# Mutating an antibody Fv against a response regulator

The target was a response regulator, or possibly one domain of it: MKVEQTNSSGSNRILLVDDEPDVIFTFKKGLEAHGYVVDAFKDPVLALSSFKPGIYDLLLLDVKMPQINGFQLYEKIKKIDSEVKACFITANEVYYESLREIFPTMDLDCYVKPIQIEDLVKHVKAELES

The starting binder was an antibody Fv: VH: EVQLVESGGGLVQPGRSLRLSCTASGFTFSDYEMDWVRQAPGKGLEWVAEIENFGENTHTEYAESVKGRFTISRDDSKSIVYLQMNSLRTEDTALYYCTRVYEDWNDDFFYRYMDVWGKGTTVTVSS VL: DIQMTQSPSSVSASVGDRVTITCRASQSIVNFLNWYQQKPGKAPKLLIYKASTLQSGVPSRFSGSGSGTDFTLTISSLQPEDFASYFCQQSTTGKSTFGGGTKVEME

Predicted complex (target, then binder):
């Protein structure tokens, strides 16, 4: 049987947005090595303006970015695609519990420190399986 | 100078339709969410609708009192936002304001506020 | 929807008085609250955003405070140009809502 991998929109396509090229390179390569399809953007404004609903299973978003931050980007994307999940890449951010009550559609339970790619893959897998 | 100028108000009978226009100038219109807010005579402010474009995607939202009857739209090439009001009721009688929504990020989350208002256009729905 | 309850609905005051207006949200809105001033016959004008940050050009006699569900607008020493209506607005995601307004009238 020829390999016809069904690239469903299920659990295998990720939108990665981070303004640091080294982070994009490392995370994209590591995730692709684990079978994920990764579309990466350095520019959050371009990521938003070119976004197409229904094709991503997970947003992997840097929090601090110029022009629009990761939370702002997520909220705008949720207005376009209400089904997509998100993880936020943060160095030290601690988010207030009350913001989950105000933004119930925002996935504020998935925070990823920018550490090792193996830990990133574990977080991504866990979020996609939940 | 940033300006919003509403037009298209008037006296109409219940059940009829009216289209409001808001012409914007002095800023990059396509970068902003635009809202409609109304104020019935002697009453407070009521948010009516919002619209924001993200490339080819458009987000709209409506107050429950107008959902299904009103449609907000925009033409970024002309810097105009519209409010199509169908099946008008006497309760829709109000001064209708066009607003620009500013969205800012500082060190917290992000914040939205209506930093520019037009002078409004009056809609009277009466038999 | 988040309901905003504003009180009092009106207040009679004199120049020099301290005026306090309150706004309560039906659920926590953290600090996502704005205040607008509307003078008779005029469009509303942004006064305060983020619960406590004054818009450019707003006199320092205006101040905002609060977080969560309870918010206050204070005019420390009322001036003749401050007789107006004041509205709070929550601006979280989803549908925006205004308080019912407070009319500040000359006594």
């Amino acid at each position: 049987m020829k390999v016809e991998q069904t690239n469903s929109s299920g659990s295998n396509r990720i939108l990665l947005v981070d303004d640091e090229p080294d982070v994009i390179f490392t995370f994209k390569k590591g995730l692709e090595a684990h079978g994920y399809v990764v579309d990466a953007f350095k520019d959050p404004v371009l990521a938003l303006s070119s976004f197409k609903p229904g094709i991503y299973d997970l947003l992997l978003l840097d929090v601090k970015m110029p022009q629009i931050n990761g939370f702002q980007l997520y909220e705008k994307i949720k207005k376009i695609d209400s089904e997509v999940k998100a993880c936020f890449i943060t160095a030290n951010e601690v988010y207030y519990e009350s913001l989950r009550e105000i933004f119930p559609t925002m996935d504020l339970d998935c925070y990823v420190k920018p550490i090792q790619i193996e830990d990133l893959v574990k977080h991504v897998k866990a979020e996609l399986e939940s | 100078e940033v300006q919003l100028v509403e037009s298209g108000g008037g006296l109409v009978q219940p059940g009829r339709s009216l289209r409001l226009s808001c012409t914007a100038s002095g800023f990059t219109f396509s970068d902003y969410e635009m809202d409609w807010v109304r104020q019935a005579p002697g009453k407070g402010l009521e948010w009516v609708a919002e619209i924001e474009n993200f490339g080819e995607n458009t987000h709209t939202e409506y107050a429950e009192s107008v959902k299904g009857r009103f449609t907000i739209s925009r033409d970024d090439s002309k810097s105009i936002v519209y409010l199509q009001m169908n099946s008008l009721r006497t309760e829709d009688t109000a001064l209708y304001y066009c607003t620009r929504v500013y969205e800012d990020w500082n060190d917290d989350f992000f914040y939205r506020y209506m930093d520019v208002w037009g002078k409004g256009t009056t809609v009277t729905v009466s038999s | 929807d988040i309901q905003m309850t504003q009180s009092p609905s009106s207040v009679s005051a004199s120049v020099g008085d301290r005026v306090t207006i309150t706004c309560r949200a039906s659920q926590s809105i953290v600090n996502f609250l704005n205040w607008y001033q509307q003078k008779p016959g005029k469009a509303p004008k942004l006064l305060i955003y983020k619960a406590s940050t004054l818009q450019s050009g707003v006199p320092s006699r205006f101040s905002g405070s609060g977080s969560g569900t309870d918010f206050t607008l204070t005019i420390s020493s009322l001036q003749p140009e401050d007789f107006a209506s004041y509205f709070c607005q929550q601006s979280t995601t989803g549908k925006s809502t205004f308080g019912g307004g407070t009319k500040v009238e000359m006594e």

All structures here were computed, and each mutation's effect was inferred from the predicted interface rather than measured. H: and L: mark the binder's heavy and light chains, target residues have no prefix, and numbering is sequential along each chain.

In the starting design, H:Glu52 of CDR-H2 formed salt bridges with Lys76 and Lys79. H:Phe54 lay against both lysines, Leu48 and Ile80, H:Asn57 hydrogen-bonded to the Phe51 backbone, and H:His59 rested on Lys79. In CDR-H3, H:Glu103 paired with Lys76, the H:Phe109 backbone bonded to Asn69, and H:Phe110 met Phe71, Gln72 and Glu75, while H:Arg112 sat near the like-charged Lys79. The light chain covered Ser98, Leu99 and Ile102 through L:Val30, L:Phe32 and L:Thr92, with L:Thr93 against Glu75 and Phe103.

Variant 1. Given H:Asp107Gly, the binder was predicted to bind the target better. This CDR-H3 aspartate had no consistent partner, and glycine only grazed Gln72, but the pose shifted. H:His59 gained a hydrogen bond to the Lys79 backbone and H:Asp108 bonded to and rested against Tyr95, while L:Thr92 left Ile102 and L:Thr93 left Phe103. Glycine's backbone freedom may have let the loop settle more comfortably. This became the running best.

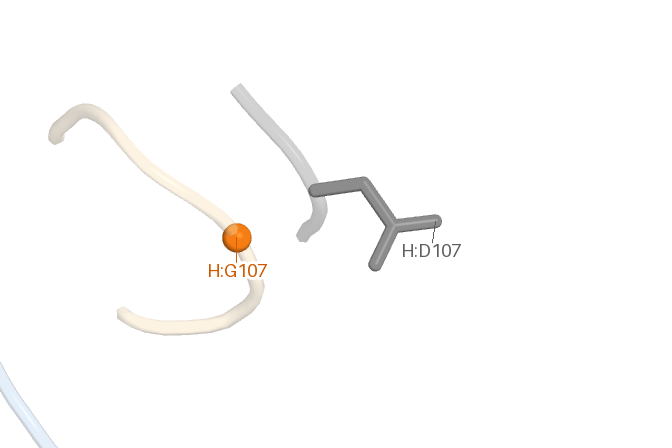
H:Asp107Gly, with the old binder laid onto the new pose, the old side chain in gray and the new residue in orange; target residues, blue in close-ups, are too distant to appear here. Only one of the repeated predictions is pictured each time, with dashes for its possible hydrogen bonds; the text goes by what most predictions agree on, which may be fewer bonds.

Variant 2. The binder with H:Phe110Asp was expected to bind less avidly than the running best. In the shifted pose, this CDR-H3 ring lay against Ile68, Gln72 and Lys76. Aspartate kept only Gln72, adding a hydrogen bond to it, and H:Trp105 picked up Lys76. Those gains apparently could not replace a broad nonpolar surface.

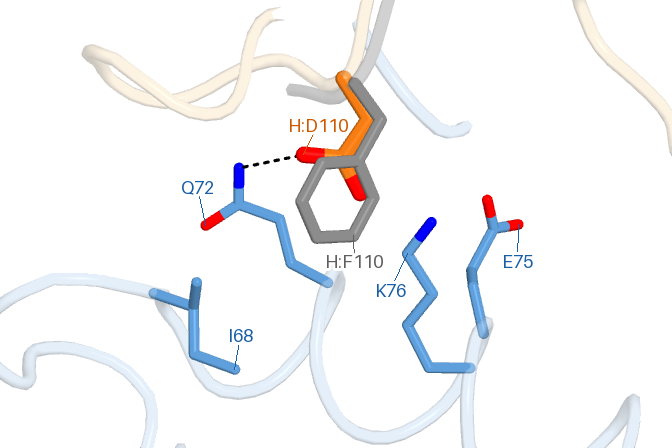
H:Phe110Asp with target residues Ile68, Gln72, Glu75 and Lys76.

Variant 3. When H:Glu52Asp was modeled, the complex was greatly destabilized. The glutamate had bridged Lys76 and Lys79, whereas the variant could not be placed reliably on the target. Aspartate has the same charge but is one carbon shorter, which suggests that reach mattered for pairing with both lysines.

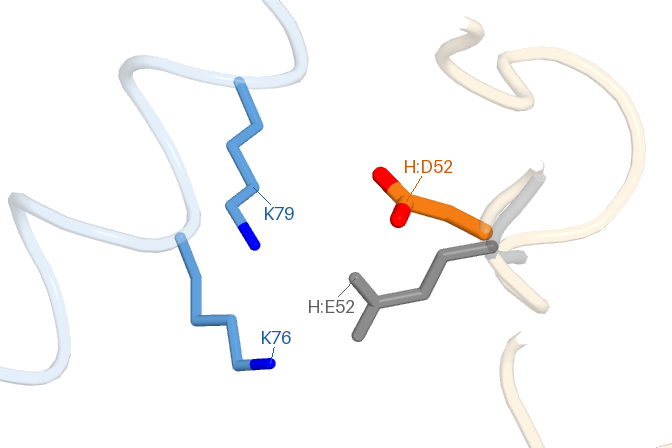
H:Glu52Asp laid onto the earlier design's pose, beside Lys76 and Lys79.

Variant 4. According to the prediction, H:Phe109Ile made the binder better at holding the target. In the running best, this CDR-H3 phenylalanine sat against Ile102 and Phe103. Isoleucine kept both partners, and the H:Gly107 backbone gained a hydrogen bond to Gln72. A smaller hydrophobic side chain may have served the same patch while letting the loop fit more closely. The mutation was carried forward.

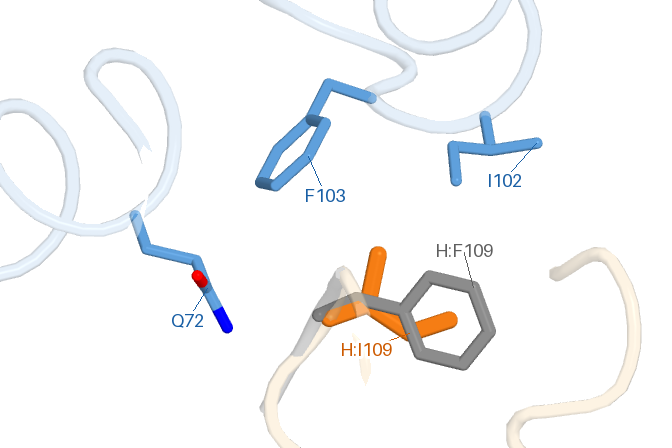
H:Phe109Ile with Gln72, Ile102 and Phe103 of the target.

Variant 5. Given H:Phe54Asp, the binder was predicted to bind far worse. The ring had nestled among Leu48, Lys76, Lys79 and Ile80, and with aspartate no trustworthy pose emerged. An acid might seem suited to two lysines, but their long stems are hydrocarbon. Together with Leu48 and Ile80, they probably formed a greasy site ill suited to a short, charged group.

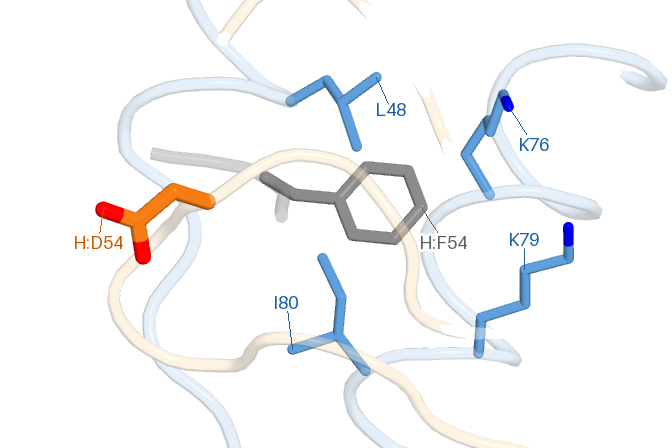
H:Phe54Asp laid onto the earlier design's pose, with Leu48, Lys76, Lys79 and Ile80.

Variant 6. The binder with H:Phe54Ile was expected to bind more avidly than the running best. Isoleucine touched the same four target residues as the ring. Nearby, H:Asn57 gained contact with Pro53, although H:Asp108 lost a backbone hydrogen bond to Gln72. The site seemed to need nonpolar bulk without requiring an aromatic ring. This mutation joined the two already kept.

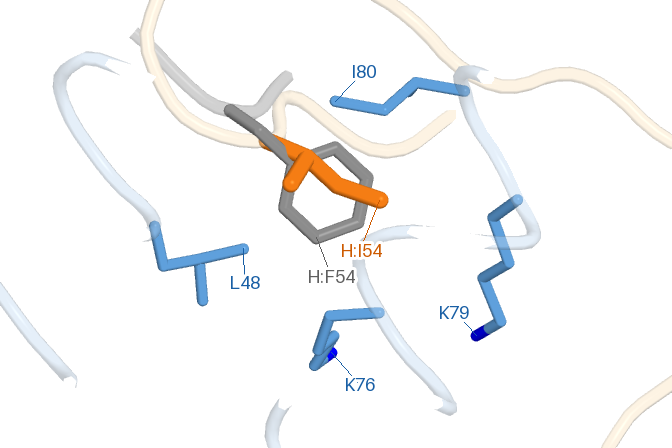
H:Phe54Ile among Leu48, Lys76, Lys79 and Ile80.

Variant 7. When H:Asp108Pro was modeled, the complex was destabilized. This CDR-H3 aspartate had bonded to Asn69 through its backbone, hydrogen-bonded to Tyr95, and leaned on Tyr95 and Leu99. Proline merely brushed Asn69, Gln72, Leu99 and Phe103, though L:Val30 gained contact with Ile102. With no carboxylate, no backbone NH and little flexibility, proline probably could not sustain the polar network.

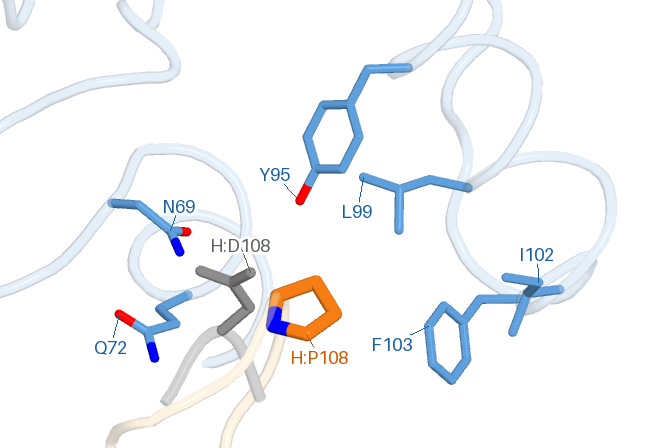
H:Asp108Pro with Asn69, Gln72, Tyr95, Leu99, Ile102 and Phe103.

Variant 8. According to the prediction, H:Trp105Ile made the binder worse at holding the target. The CDR-H3 tryptophan had rested on Ile68, while isoleucine found no lasting contact. Being hydrophobic was apparently insufficient here, perhaps because only the larger side chain could span the gap.

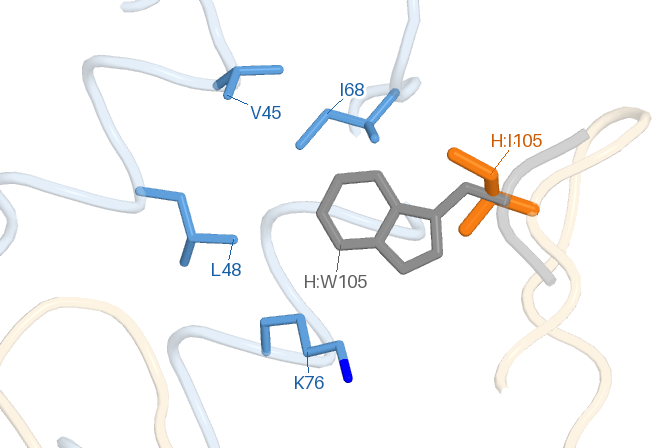
H:Trp105Ile with target residues Val45, Leu48, Ile68 and Lys76.

Variant 9. Given H:Thr58Tyr, the binder was predicted to bind far worse. This CDR-H2 threonine had only skimmed Ile80, yet with tyrosine the binder's placement became uncertain. So slight a contact does not explain the loss, though the bulky ring may have disturbed the loop.

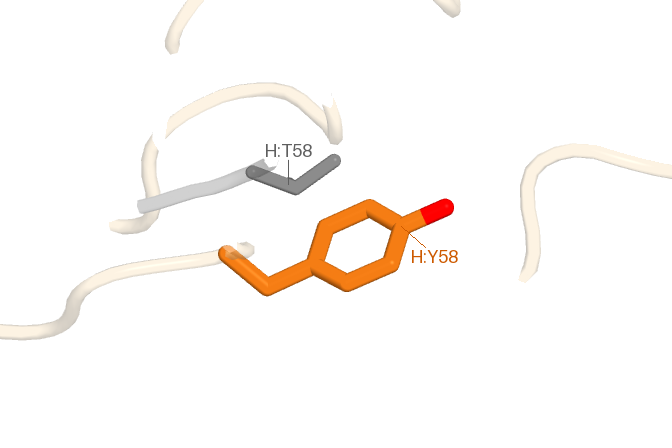
H:Thr58Tyr, with no target residue near enough to be drawn.

Variant 10. The binder with H:Phe110Ile was expected to bind less avidly than the running best. Isoleucine kept Ile68 and Gln72 and made a backbone hydrogen bond to the latter, but gave up Lys76. H:Trp105 gained Gln67 and Lys76, and H:Asp108 gained a backbone-to-backbone bond with Asn69. Meanwhile H:Ile54 lost Lys76, H:Gly107 its bond to Gln72, and H:Asp108 its contact with Leu99. The flat ring may have supported its neighbors in a way that a branched side chain could not.

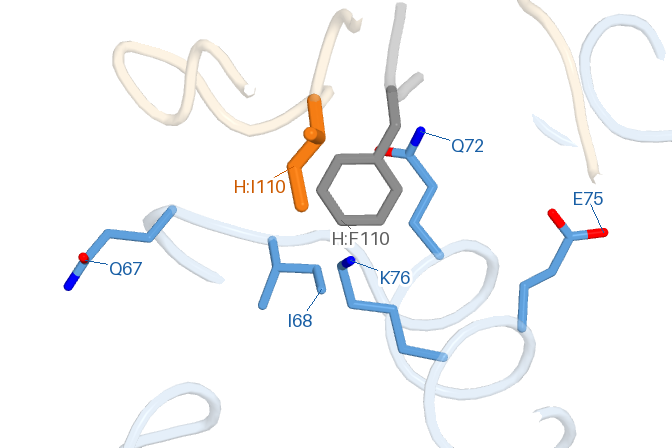
H:Phe110Ile with Gln67, Ile68, Gln72, Glu75 and Lys76.

Variant 11. When H:Phe110Tyr was modeled, the complex was greatly destabilized. Packing against Ile68, Gln72 and Lys76 dwindled to a glancing contact with Gln72, which H:Trp105 now also met. Tyrosine adds only a hydroxyl, so the site may have lacked either room or a polar partner at the ring's tip.

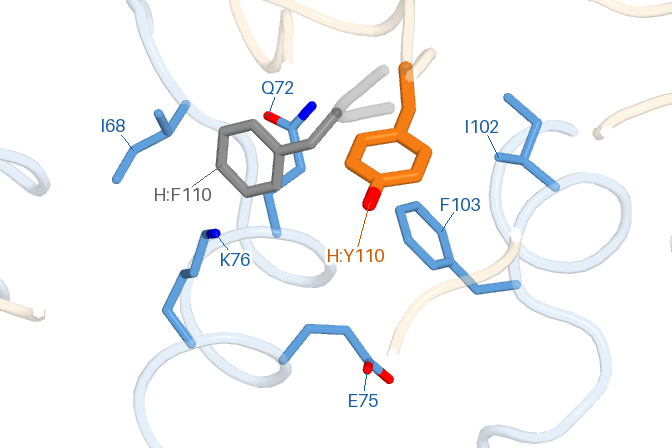
H:Phe110Tyr with Ile68, Gln72, Glu75, Lys76, Ile102 and Phe103.

Variant 12. According to the prediction, H:His59Ala left the binder about as good at holding the target. Alanine still touched Lys79 but lost the hydrogen bond to its backbone, suggesting that this bond contributed little overall. The running best retained histidine.

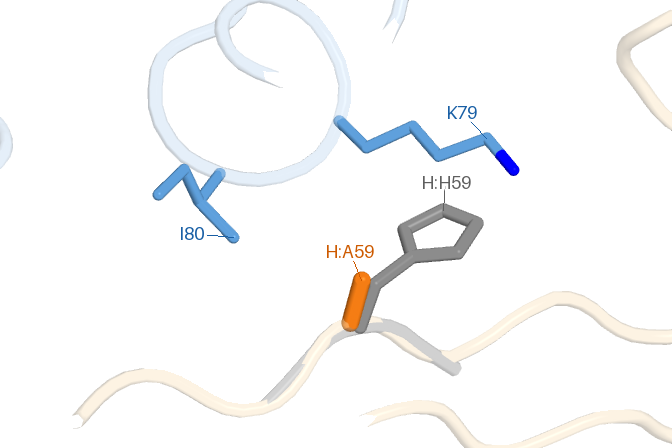
H:His59Ala beside Lys79 and Ile80.

Variant 13. Given H:Ile109Val, the binder was predicted to bind much as before. Valine, one carbon smaller, still reached Ile102 and Phe103, so either compact, branched side chain seemed to suit this hydrophobic patch. Isoleucine stayed.

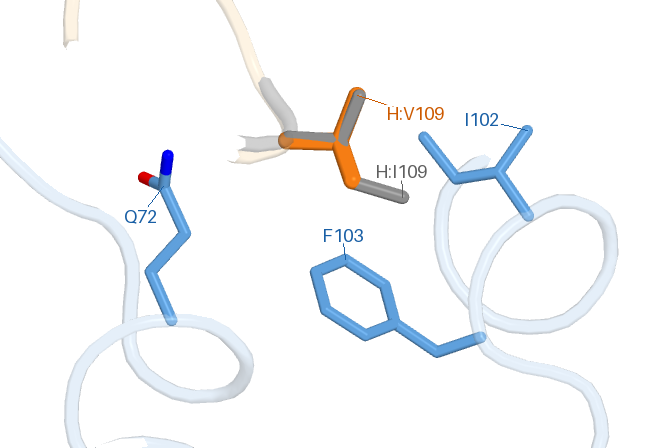
H:Ile109Val with Gln72, Ile102 and Phe103.

Variant 14. The binder with H:Gly55Arg was expected to bind far less avidly than the running best. This CDR-H2 glycine had lightly touched Leu48 and Ser49. Arginine bonded to the Ser49 backbone and lay against Ser49 and Ile80, but H:Ile54 lost Lys76, and H:Asn57 lost both Pro53 and its bond to the Phe51 backbone. Accommodating the long side chain probably displaced the loop, costing more than the new contacts offered.

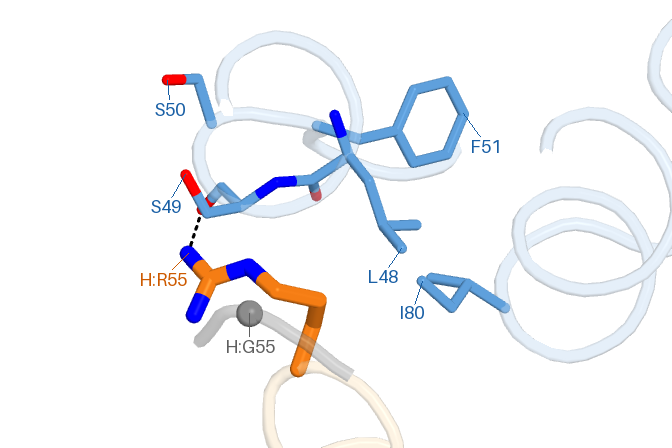
H:Gly55Arg with Leu48, Ser49, Ser50, Phe51 and Ile80.

The best design overall was variant 6, carrying H:Phe54Ile/H:Asp107Gly/H:Phe109Ile. It was predicted to bind far better than the start, and its interface was modeled with confidence.

Its sequence was: VH: EVQLVESGGGLVQPGRSLRLSCTASGFTFSDYEMDWVRQAPGKGLEWVAEIENIGENTHTEYAESVKGRFTISRDDSKSIVYLQMNSLRTEDTALYYCTRVYEDWNGDIFYRYMDVWGKGTTVTVSS VL: DIQMTQSPSSVSASVGDRVTITCRASQSIVNFLNWYQQKPGKAPKLLIYKASTLQSGVPSRFSGSGSGTDFTLTISSLQPEDFASYFCQQSTTGKSTFGGGTKVEME

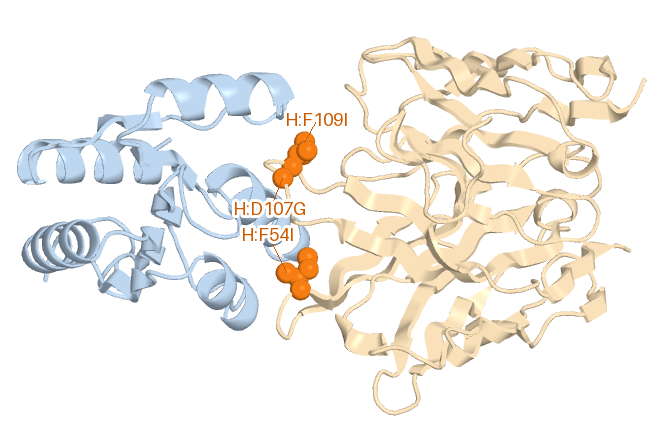
The whole final complex, with the target pale blue, the binder pale orange and side chains that differ from the start as orange spheres.

Against this target, the predictions favored an interface carried mainly by two heavy-chain loops, with L:Thr93 adding a hydrogen bond to Glu75. In CDR-H2, they favored a glutamate at H:52 long enough to reach Lys76 and Lys79, a nonpolar side chain at H:54, with isoleucine the best tried, and glycine at H:55. H:59 tolerated alanine. In CDR-H3, they favored tryptophan at H:105 against Ile68, glycine at H:107, aspartate at H:108 for Tyr95, isoleucine or valine at H:109 against Ile102 and Phe103, and phenylalanine at H:110 over every replacement tried. H:Asn57 and H:Glu103 also made polar contacts but were never varied. The predictions argued against shortening H:Glu52, putting an acid at H:54, adding bulk at H:55 or H:58, shrinking H:Trp105, placing proline at H:108, or adding even a hydroxyl to H:Phe110.